The target was a B12-binding domain-containing protein from Alphaproteobacteria.

Target sequence: MVSVRGQDSATVKQEHFDHFMQAISTDAVFDPVALVDAMAARRLDATTVALRYVPEAARCLGERWLADQISFVDVTVCTERLHGVVRRVDELLDDPSKVLGPSALILVAEAEQHTLGAFVLALHLRAAGFSAVARIAPVASELTQVMASNRFDLALVSLGCTAALGSGAGLVRTLRLLSRGDLCIFVGGAIPVSDERLLAETGADRALRDVSALLAEYGACVAARELDRSARKAVSLRRKSVAKGDGVEA

Starting binder sequence: MFFADFSEEERRLLRRLLREYKEEKKKNSNPEEQHRLKLKYAERARRSGFTEEQIDLIAYFMEFFL

Folding the sequences together gives this model.
Amino acid sequence: MVSVRGQDSATVKQEHFDHFMQAISTDAVFDPVALVDAMAARRLDATTVALRYVPEAARCLGERWLADQISFVDVTVCTERLHGVVRRVDELLDDPSKVLGPSALILVAEAEQHTLGAFVLALHLRAAGFSAVARIAPVASELTQVMASNRFDLALVSLGCTAALGSGAGLVRTLRLLSRGDLCIFVGGAIPVSDERLLAETGADRALRDVSALLAEYGACVAARELDRSARKAVSLRRKSVAKGDGVEA
Amino acid sequence: MFFADFSEEERRLLRRLLREYKEEKKKNSNPEEQHRLKLKYAERARRSGFTEEQIDLIAYFMEFFL
Repeated sequence: MVSVRGQDSATVKQEHFDHFMQAISTDAVFDPVALVDAMAARRLDATTVALRYVPEAARCLGERWLADQISFVDVTVCTERLHGVVRRVDELLDDPSKVLGPSALILVAEAEQHTLGAFVLALHLRAAGFSAVARIAPVASELTQVMASNRFDLALVSLGCTAALGSGAGLVRTLRLLSRGDLCIFVGGAIPVSDERLLAETGADRALRDVSALLAEYGACVAARELDRSARKAVSLRRKSVAKGDGVEA
Repeated sequence: MFFADFSEEERRLLRRLLREYKEEKKKNSNPEEQHRLKLKYAERARRSGFTEEQIDLIAYFMEFFL
């Protein structure tokens, strides 16, 4: 979330931000390609636009709505324009997605959930060295195909509402089955429930509510899986030692 | 997606709740406490009579717009 809201408002220059807000608030036809190009001409690369300016713009829309300066319709229209900007940035980052680092799968649990956060999360993952793929409310056959065609180190299940807990739990169970238990599975999103309930009801490994914690939580999950693997190996060696009368296996 | 299904009275109440949320959020830089604030204000919205569908929108708004 800190990254979604911008990590440091000191990196967002007010004159460029004012231009960005004017552009997404236009009464004319909105062109996200033109806006991304205009920001690049101001030496603001596509990643900066999507990860710093888009979240700050969303916050600004919220503040304007609270101040009764714009309507919910205005927020909706401008948010769809922000989606267009993020999609354009995703198109432009084709080559940077060819990384040798870990790979992540982002699943939005229900088709009617708001998806801006999931696509911004995918860009954050890419900036952190992951390859990232997002899928919206996949049925089991779609998920099977994705998992058969790719090898993932991390899955993040995004839940936007309490009604999606069942769907989220189903996705986690399917991921466990398809990965044979060798996948870190995170759960998060805007869903207004505690992390304890979220984990208990979905069976995920960790709750992630703030993208700034992503690398630390991933590292902890990997470390925990390594410790569990070592513990199982130690039990297996002890069992072989008892069966053979020999304490040396590895 | 925001729905325009809040009445004028509901919008006034919602703005008051969300202003309070924002002021309280400013006092907390801890992400754990900020998440707890979202839960607190979702519950306040429920007690004020908002439907579960409306509360989902409110939670999304707190997450991405405030």

All structures and binding effects were predicted computationally rather than measured.

## Mutant 1

K25->E + F65->D in the starting binder made predicted binding much weaker. The mutant could not be placed reliably on the target. Binder K25 had been near the like-charged target R5, while binder F65 had rested against target A58, L61, V75 and T79. Putting a carboxylate into that mostly nonpolar patch plausibly outweighed any relief of repulsion, though the mutations were not tested separately. The starting design remained the running best.

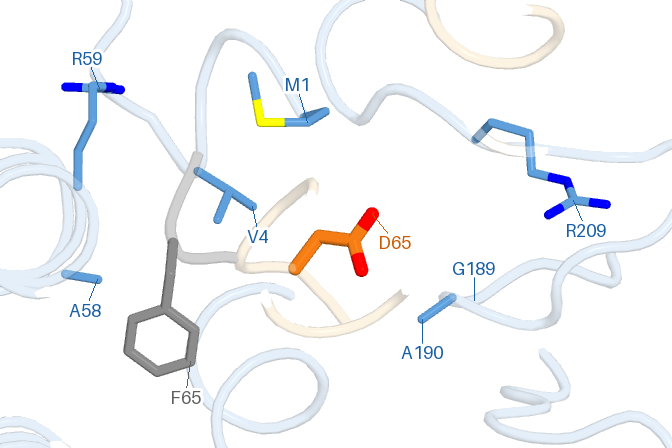
F65->D overlaid on the earlier pose, with the old side chain gray, the new one orange, and target residues including A58, R59 and A190 blue. In every panel, a dashed line is a polar contact in that particular model; the text goes by what most predictions agree on, which may be fewer bonds.

## Mutant 2

The L18->H + L66->G variant's computed affinity was far lower than that of the running best. Binder L18, on helix 1, had touched target W65 and L66, and histidine kept only the latter. The binder's own C-terminal L66 had lain against target G62 and L66, with a backbone hydrogen bond to target R5, whereas glycine only grazed target R59. Binder R15 and R19 also lost their hydrogen bonds to the target backbone, suggesting that removing the leucines loosened this whole region.

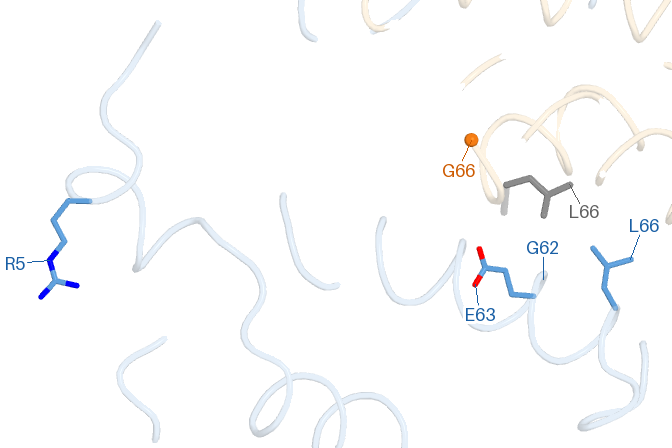
Binder L66->G beside target R5, G62, E63 and L66.

## Mutant 3

Following F3->L + L66->R, modelled binding was sharply reduced. No dependable pose emerged. Binder F3, in the N-terminal loop, had merely brushed target F72, so the likelier cause was exchanging the terminal leucine for a positive charge near target R5.

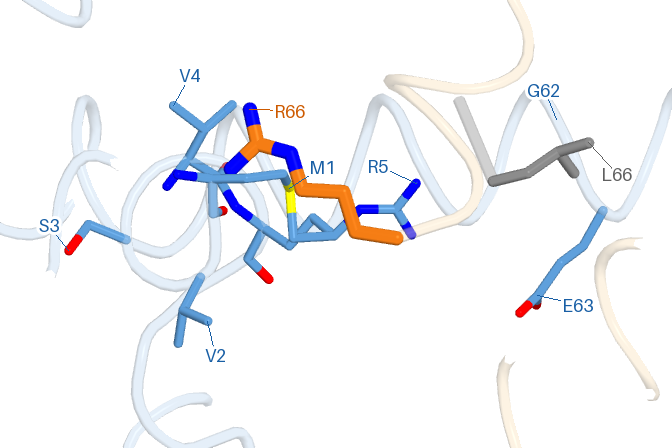
Binder L66->R overlaid on the earlier pose, near target V4, R5, G62 and E63.

## Mutant 4

Carrying F2->Y + Y60->T, the binder was expected to bind about as well as the running best. Binder residue 2 moved from target F72 and V75 to target T76. On helix 3, threonine kept the tyrosine's contact with target H114, so a ring seemed unnecessary at binder position 60. Neither mutation was retained.

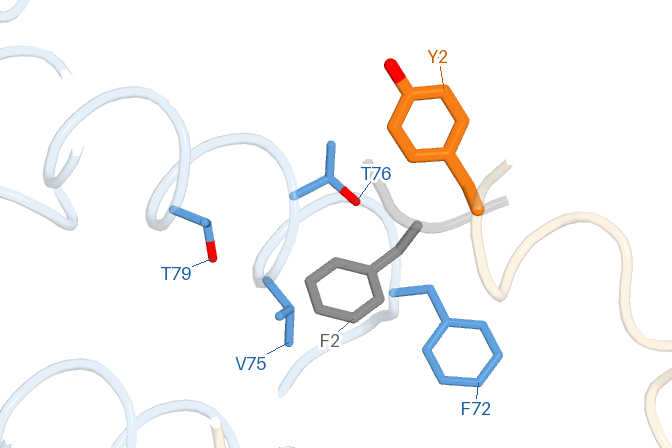
Binder F2->Y with target F72, V75, T76 and T79.

## Mutant 5

R19->E + P31->V made predicted binding weaker. Binder residue 31, on helix 2, touched target D210 either way. Binder E19 still met target L66 but lacked arginine's hydrogen bond to its backbone. A carboxylate cannot donate that bond, which may explain the decline.

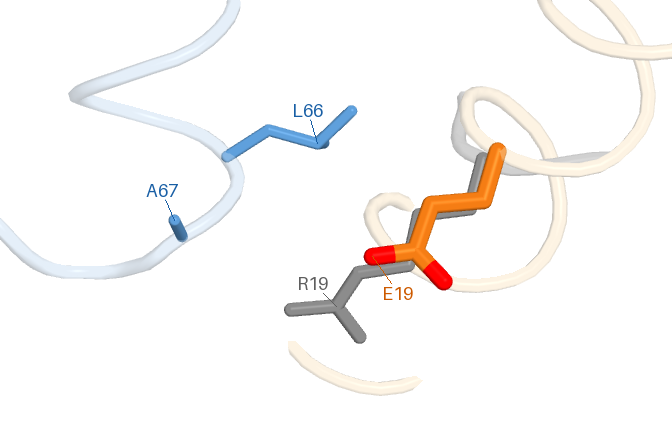
Binder R19->E beside target L66 and A67.

## Mutant 6

Compared with the running best, the F3->I + L66->S variant had far lower predicted affinity. Binder I3 gained a contact with target T76, but binder S66 only skimmed target R59, giving up leucine's packing and the backbone hydrogen bond to target R5. Nearby, binder F61 lost target G62 and binder F65 lost target T79. A small polar residue probably left the end of helix 3 poorly seated.

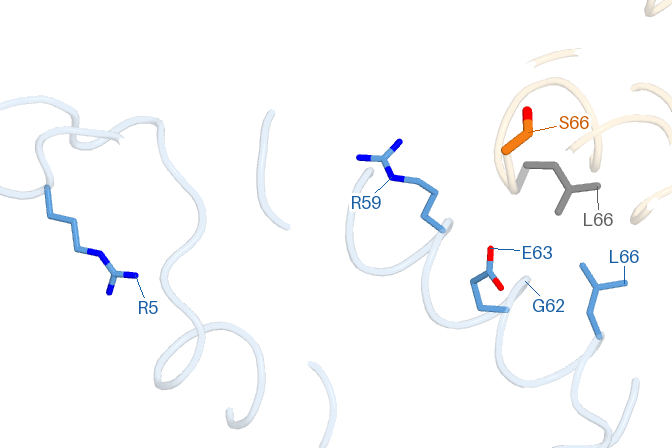
Binder L66->S among target R5, R59, G62, E63 and L66.

## Mutant 7

Following K25->Q + L66->N, computed binding was greatly reduced. Binder Q25 removed the positive charge near target R5 but found no lasting contact. Binder N66 lost leucine's interactions, as glycine and serine had, and binder R15 no longer hydrogen-bonded to target W65. Every replacement of binder L66 had accompanied a large drop, whatever the second mutation, which implicated the leucine without isolating it.

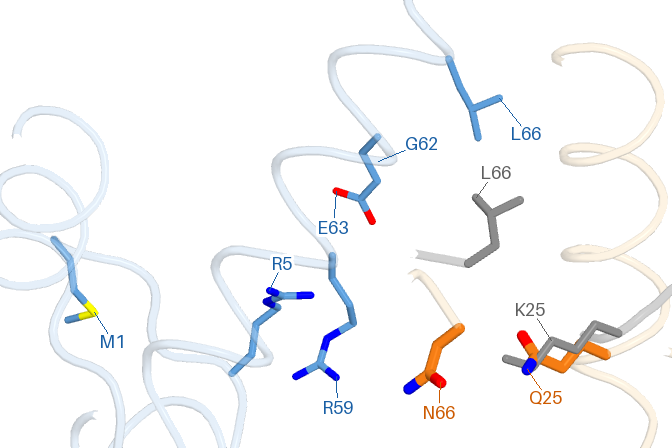
Binder K25->Q + L66->N near target R5, R59, G62, E63 and L66.

## Mutant 8

Carrying A59->Q + L66->E, the design was predicted to be a far weaker binder than the running best. Its pose was too uncertain to interpret. Loss of the terminal leucine was again a plausible cause, although glutamine may also have been too bulky where binder A59 had sat against target P192.

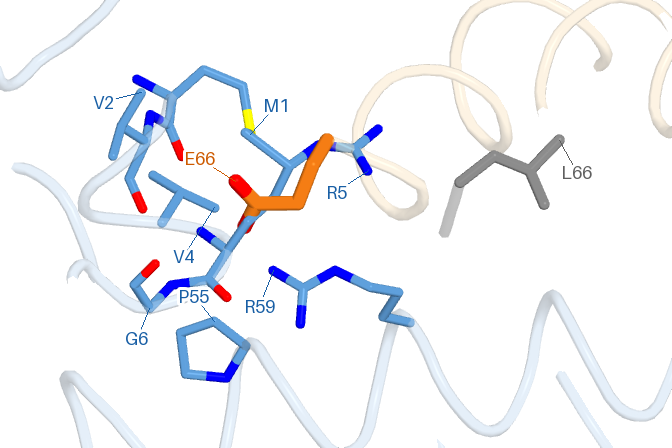
Binder L66->E overlaid on the earlier pose, near target V4, R5, P55 and R59.

## Mutant 9

F2->V + F64->Y made essentially no difference to predicted binding. Binder V2 lost steady contact with the target, but neighbouring binder F3 took over at target V75. Binder residue 64, previously just skirting target V4, A58 and R59, settled against target G117 as tyrosine. The N-terminal loop seemed able to compensate for a smaller side chain. Neither mutation was kept.

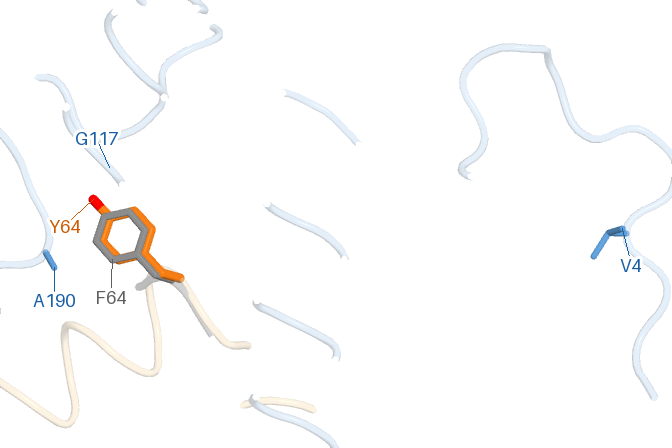
Binder F64->Y with target V4, G117 and A190.

## Mutant 10

The modelled affinity of the Y60->F + F61->L variant was much lower than the running best's. Binder F60 still touched target H114. Binder F61 had spanned target G62, W65 and F72, whereas leucine reached only W65, and binder R15 and R19 lost some packing too. Since position 60 had tolerated threonine, loss of the broad aromatic face at 61 was the likelier cause.

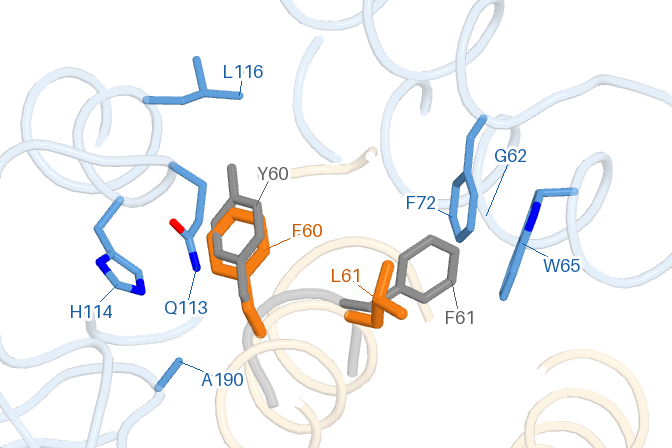
Binder Y60->F + F61->L with target residues including G62, W65, F72 and H114.

## Mutant 11

Following M1->S + F64->S, predicted binding was about the same. Binder M1 had no stable partner, and serine only grazed target T76. Binder S64, like phenylalanine, lightly touched target V4, A58 and R59. Neither large side chain appeared to contribute much, and the starting design was still the running best.

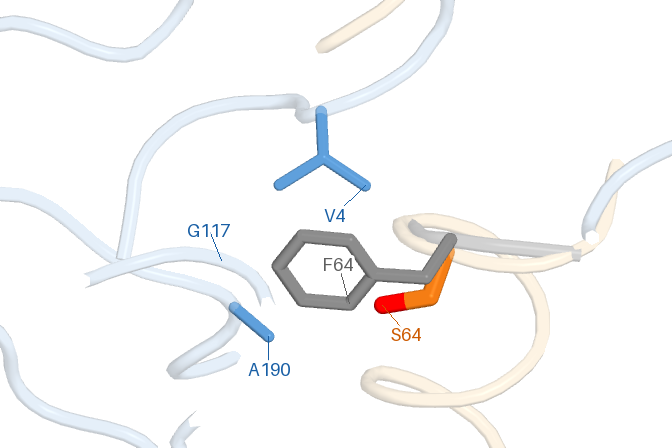
Binder F64->S with target V4, G117 and A190.

## Mutant 12

Carrying E63->D + F65->Y, the design was predicted to be a stronger binder than the running best. Binder Y65 kept its ring against target A58 and V75, traded target L61 for G62, and hydrogen-bonded to target T79. Tyrosine plausibly suited a nonpolar patch that also offered a threonine hydroxyl. The shorter binder D63 stayed against target A190, whose backbone gained a hydrogen bond from binder K38. Either mutation could have helped, and both were carried forward in the new running best.

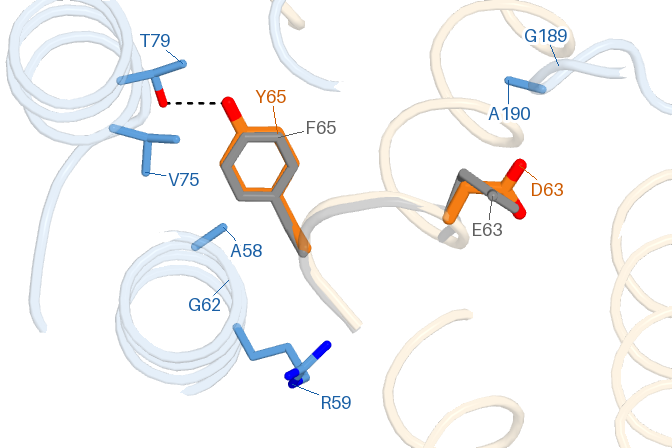
Binder E63->D + F65->Y with target residues including A58, G62, V75, T79 and A190.

## Mutant 13

F2->L + E52->Q left computed binding much as it was. In the running best, binder F2 had contacted target V75 and H114, while leucine only brushed target F72 and T76. Binder E52 had no steady partner, but Q52 hydrogen-bonded to target T162, as did binder D56. Gains and losses may have cancelled, and the pair was not adopted.

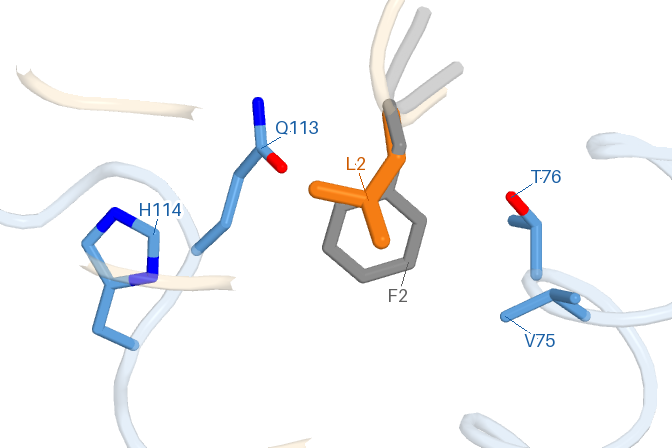
Binder F2->L near target V75, T76, Q113 and H114.

## Mutant 14

The R15->K + K22->R variant's predicted affinity roughly matched that of the running best. Binder K15 lost contact with target L66 but kept the hydrogen bond to the target W65 backbone and the salt bridge to target D68. Binder R22 preserved the salt bridge to target E63. Either basic residue apparently served at these helix 1 positions, and the running best stood.

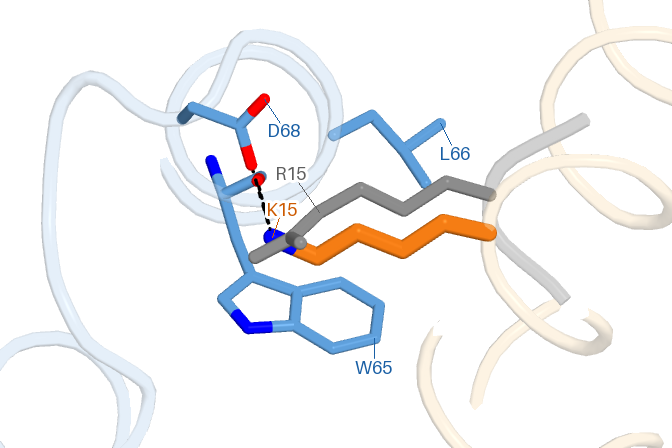
Binder R15->K with target W65, L66 and D68.

## Mutant 15

Following E32->N + A59->K, modelled binding fell steeply. Binder residue 32, previously without a steady contact, grazed target P192 as asparagine. Binder K59 lost alanine's contact with that proline and found no other. The pose shifted, rearranging the N-terminal loop's contacts. Taken with A59->Q, this suggested little room for a long side chain at position 59, though neither was tested alone.

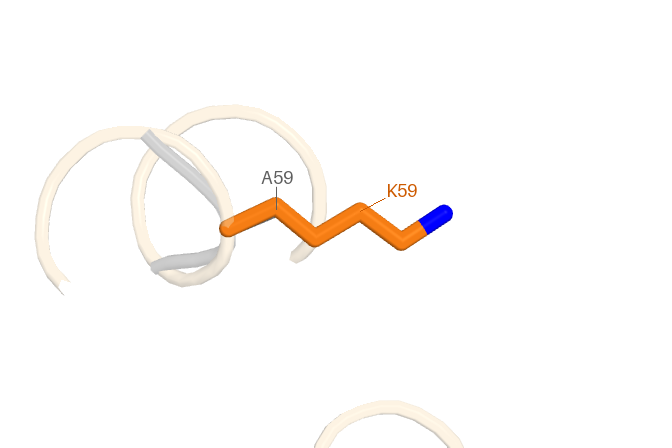
Binder A59->K, with the old binder overlaid on the new pose and no target residue near enough to draw.

## Mutant 16

Carrying F2->L + R15->K, the binder was expected to bind more strongly than the running best. Binder L2 kept target H114 and exchanged target V75 for F72, which binder F3 and F61 also engaged as binder A4 and R11 left it. Binder K15 retained arginine's interactions with target W65, L66 and D68. Better nonpolar packing around target F72 may explain the gain, but each mutation had appeared in a neutral pair, so neither could be credited alone. Both were kept.

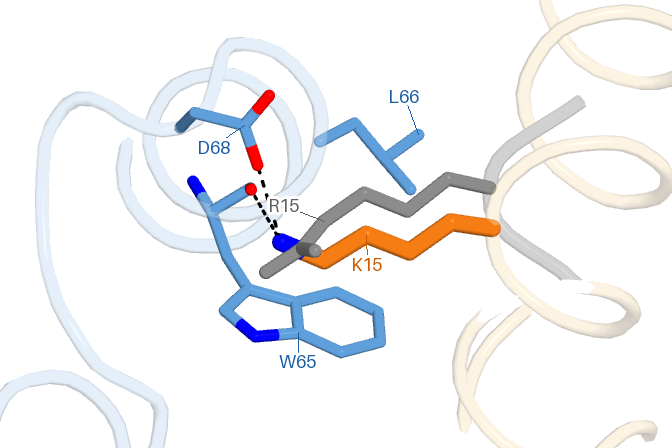
Binder R15->K beside target W65, L66 and D68.

## Overall best

Mutant 16 was the best predicted binder, differing from the start by F2->L + R15->K + E63->D + F65->Y.

Final sequence: MLFADFSEEERRLLKRLLREYKEEKKKNSNPEEQHRLKLKYAERARRSGFTEEQIDLIAYFMDFYL

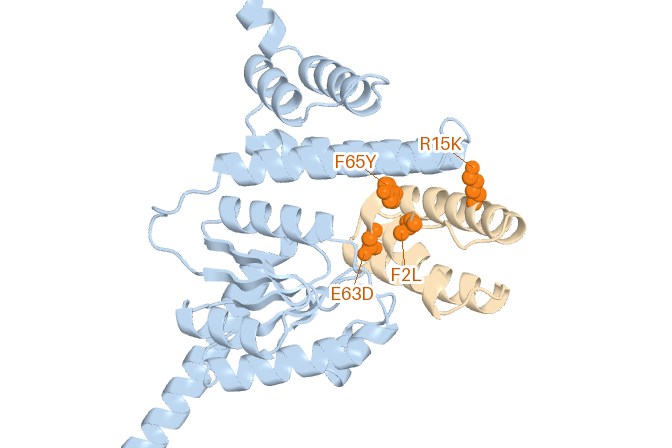
The final complex, with the target pale blue, the binder pale orange and side chains changed from the start as orange spheres.

The predictions favored a hydrophobic binder C-terminus: phenylalanine at 61 against target G62, W65 and F72, an aromatic ring at 65, possibly best as tyrosine bonding to target T79, and leucine at 66. They also favored a small alanine at binder 59 facing target P192, and basic hydrogen-bond donors at binder 15 and 19, reaching the backbone of target W65 and L66 beside the acidic D68. Nonpolar binder residues 2 and 3 covered target F72 in the best design, although position 2, like 60 and 64, tolerated varied side chains.

The changes to avoid, all inferred from paired mutations, were glycine or a polar or charged residue at binder 66, aspartate at 65, leucine at 61, long side chains at 59 and charge reversal at 19.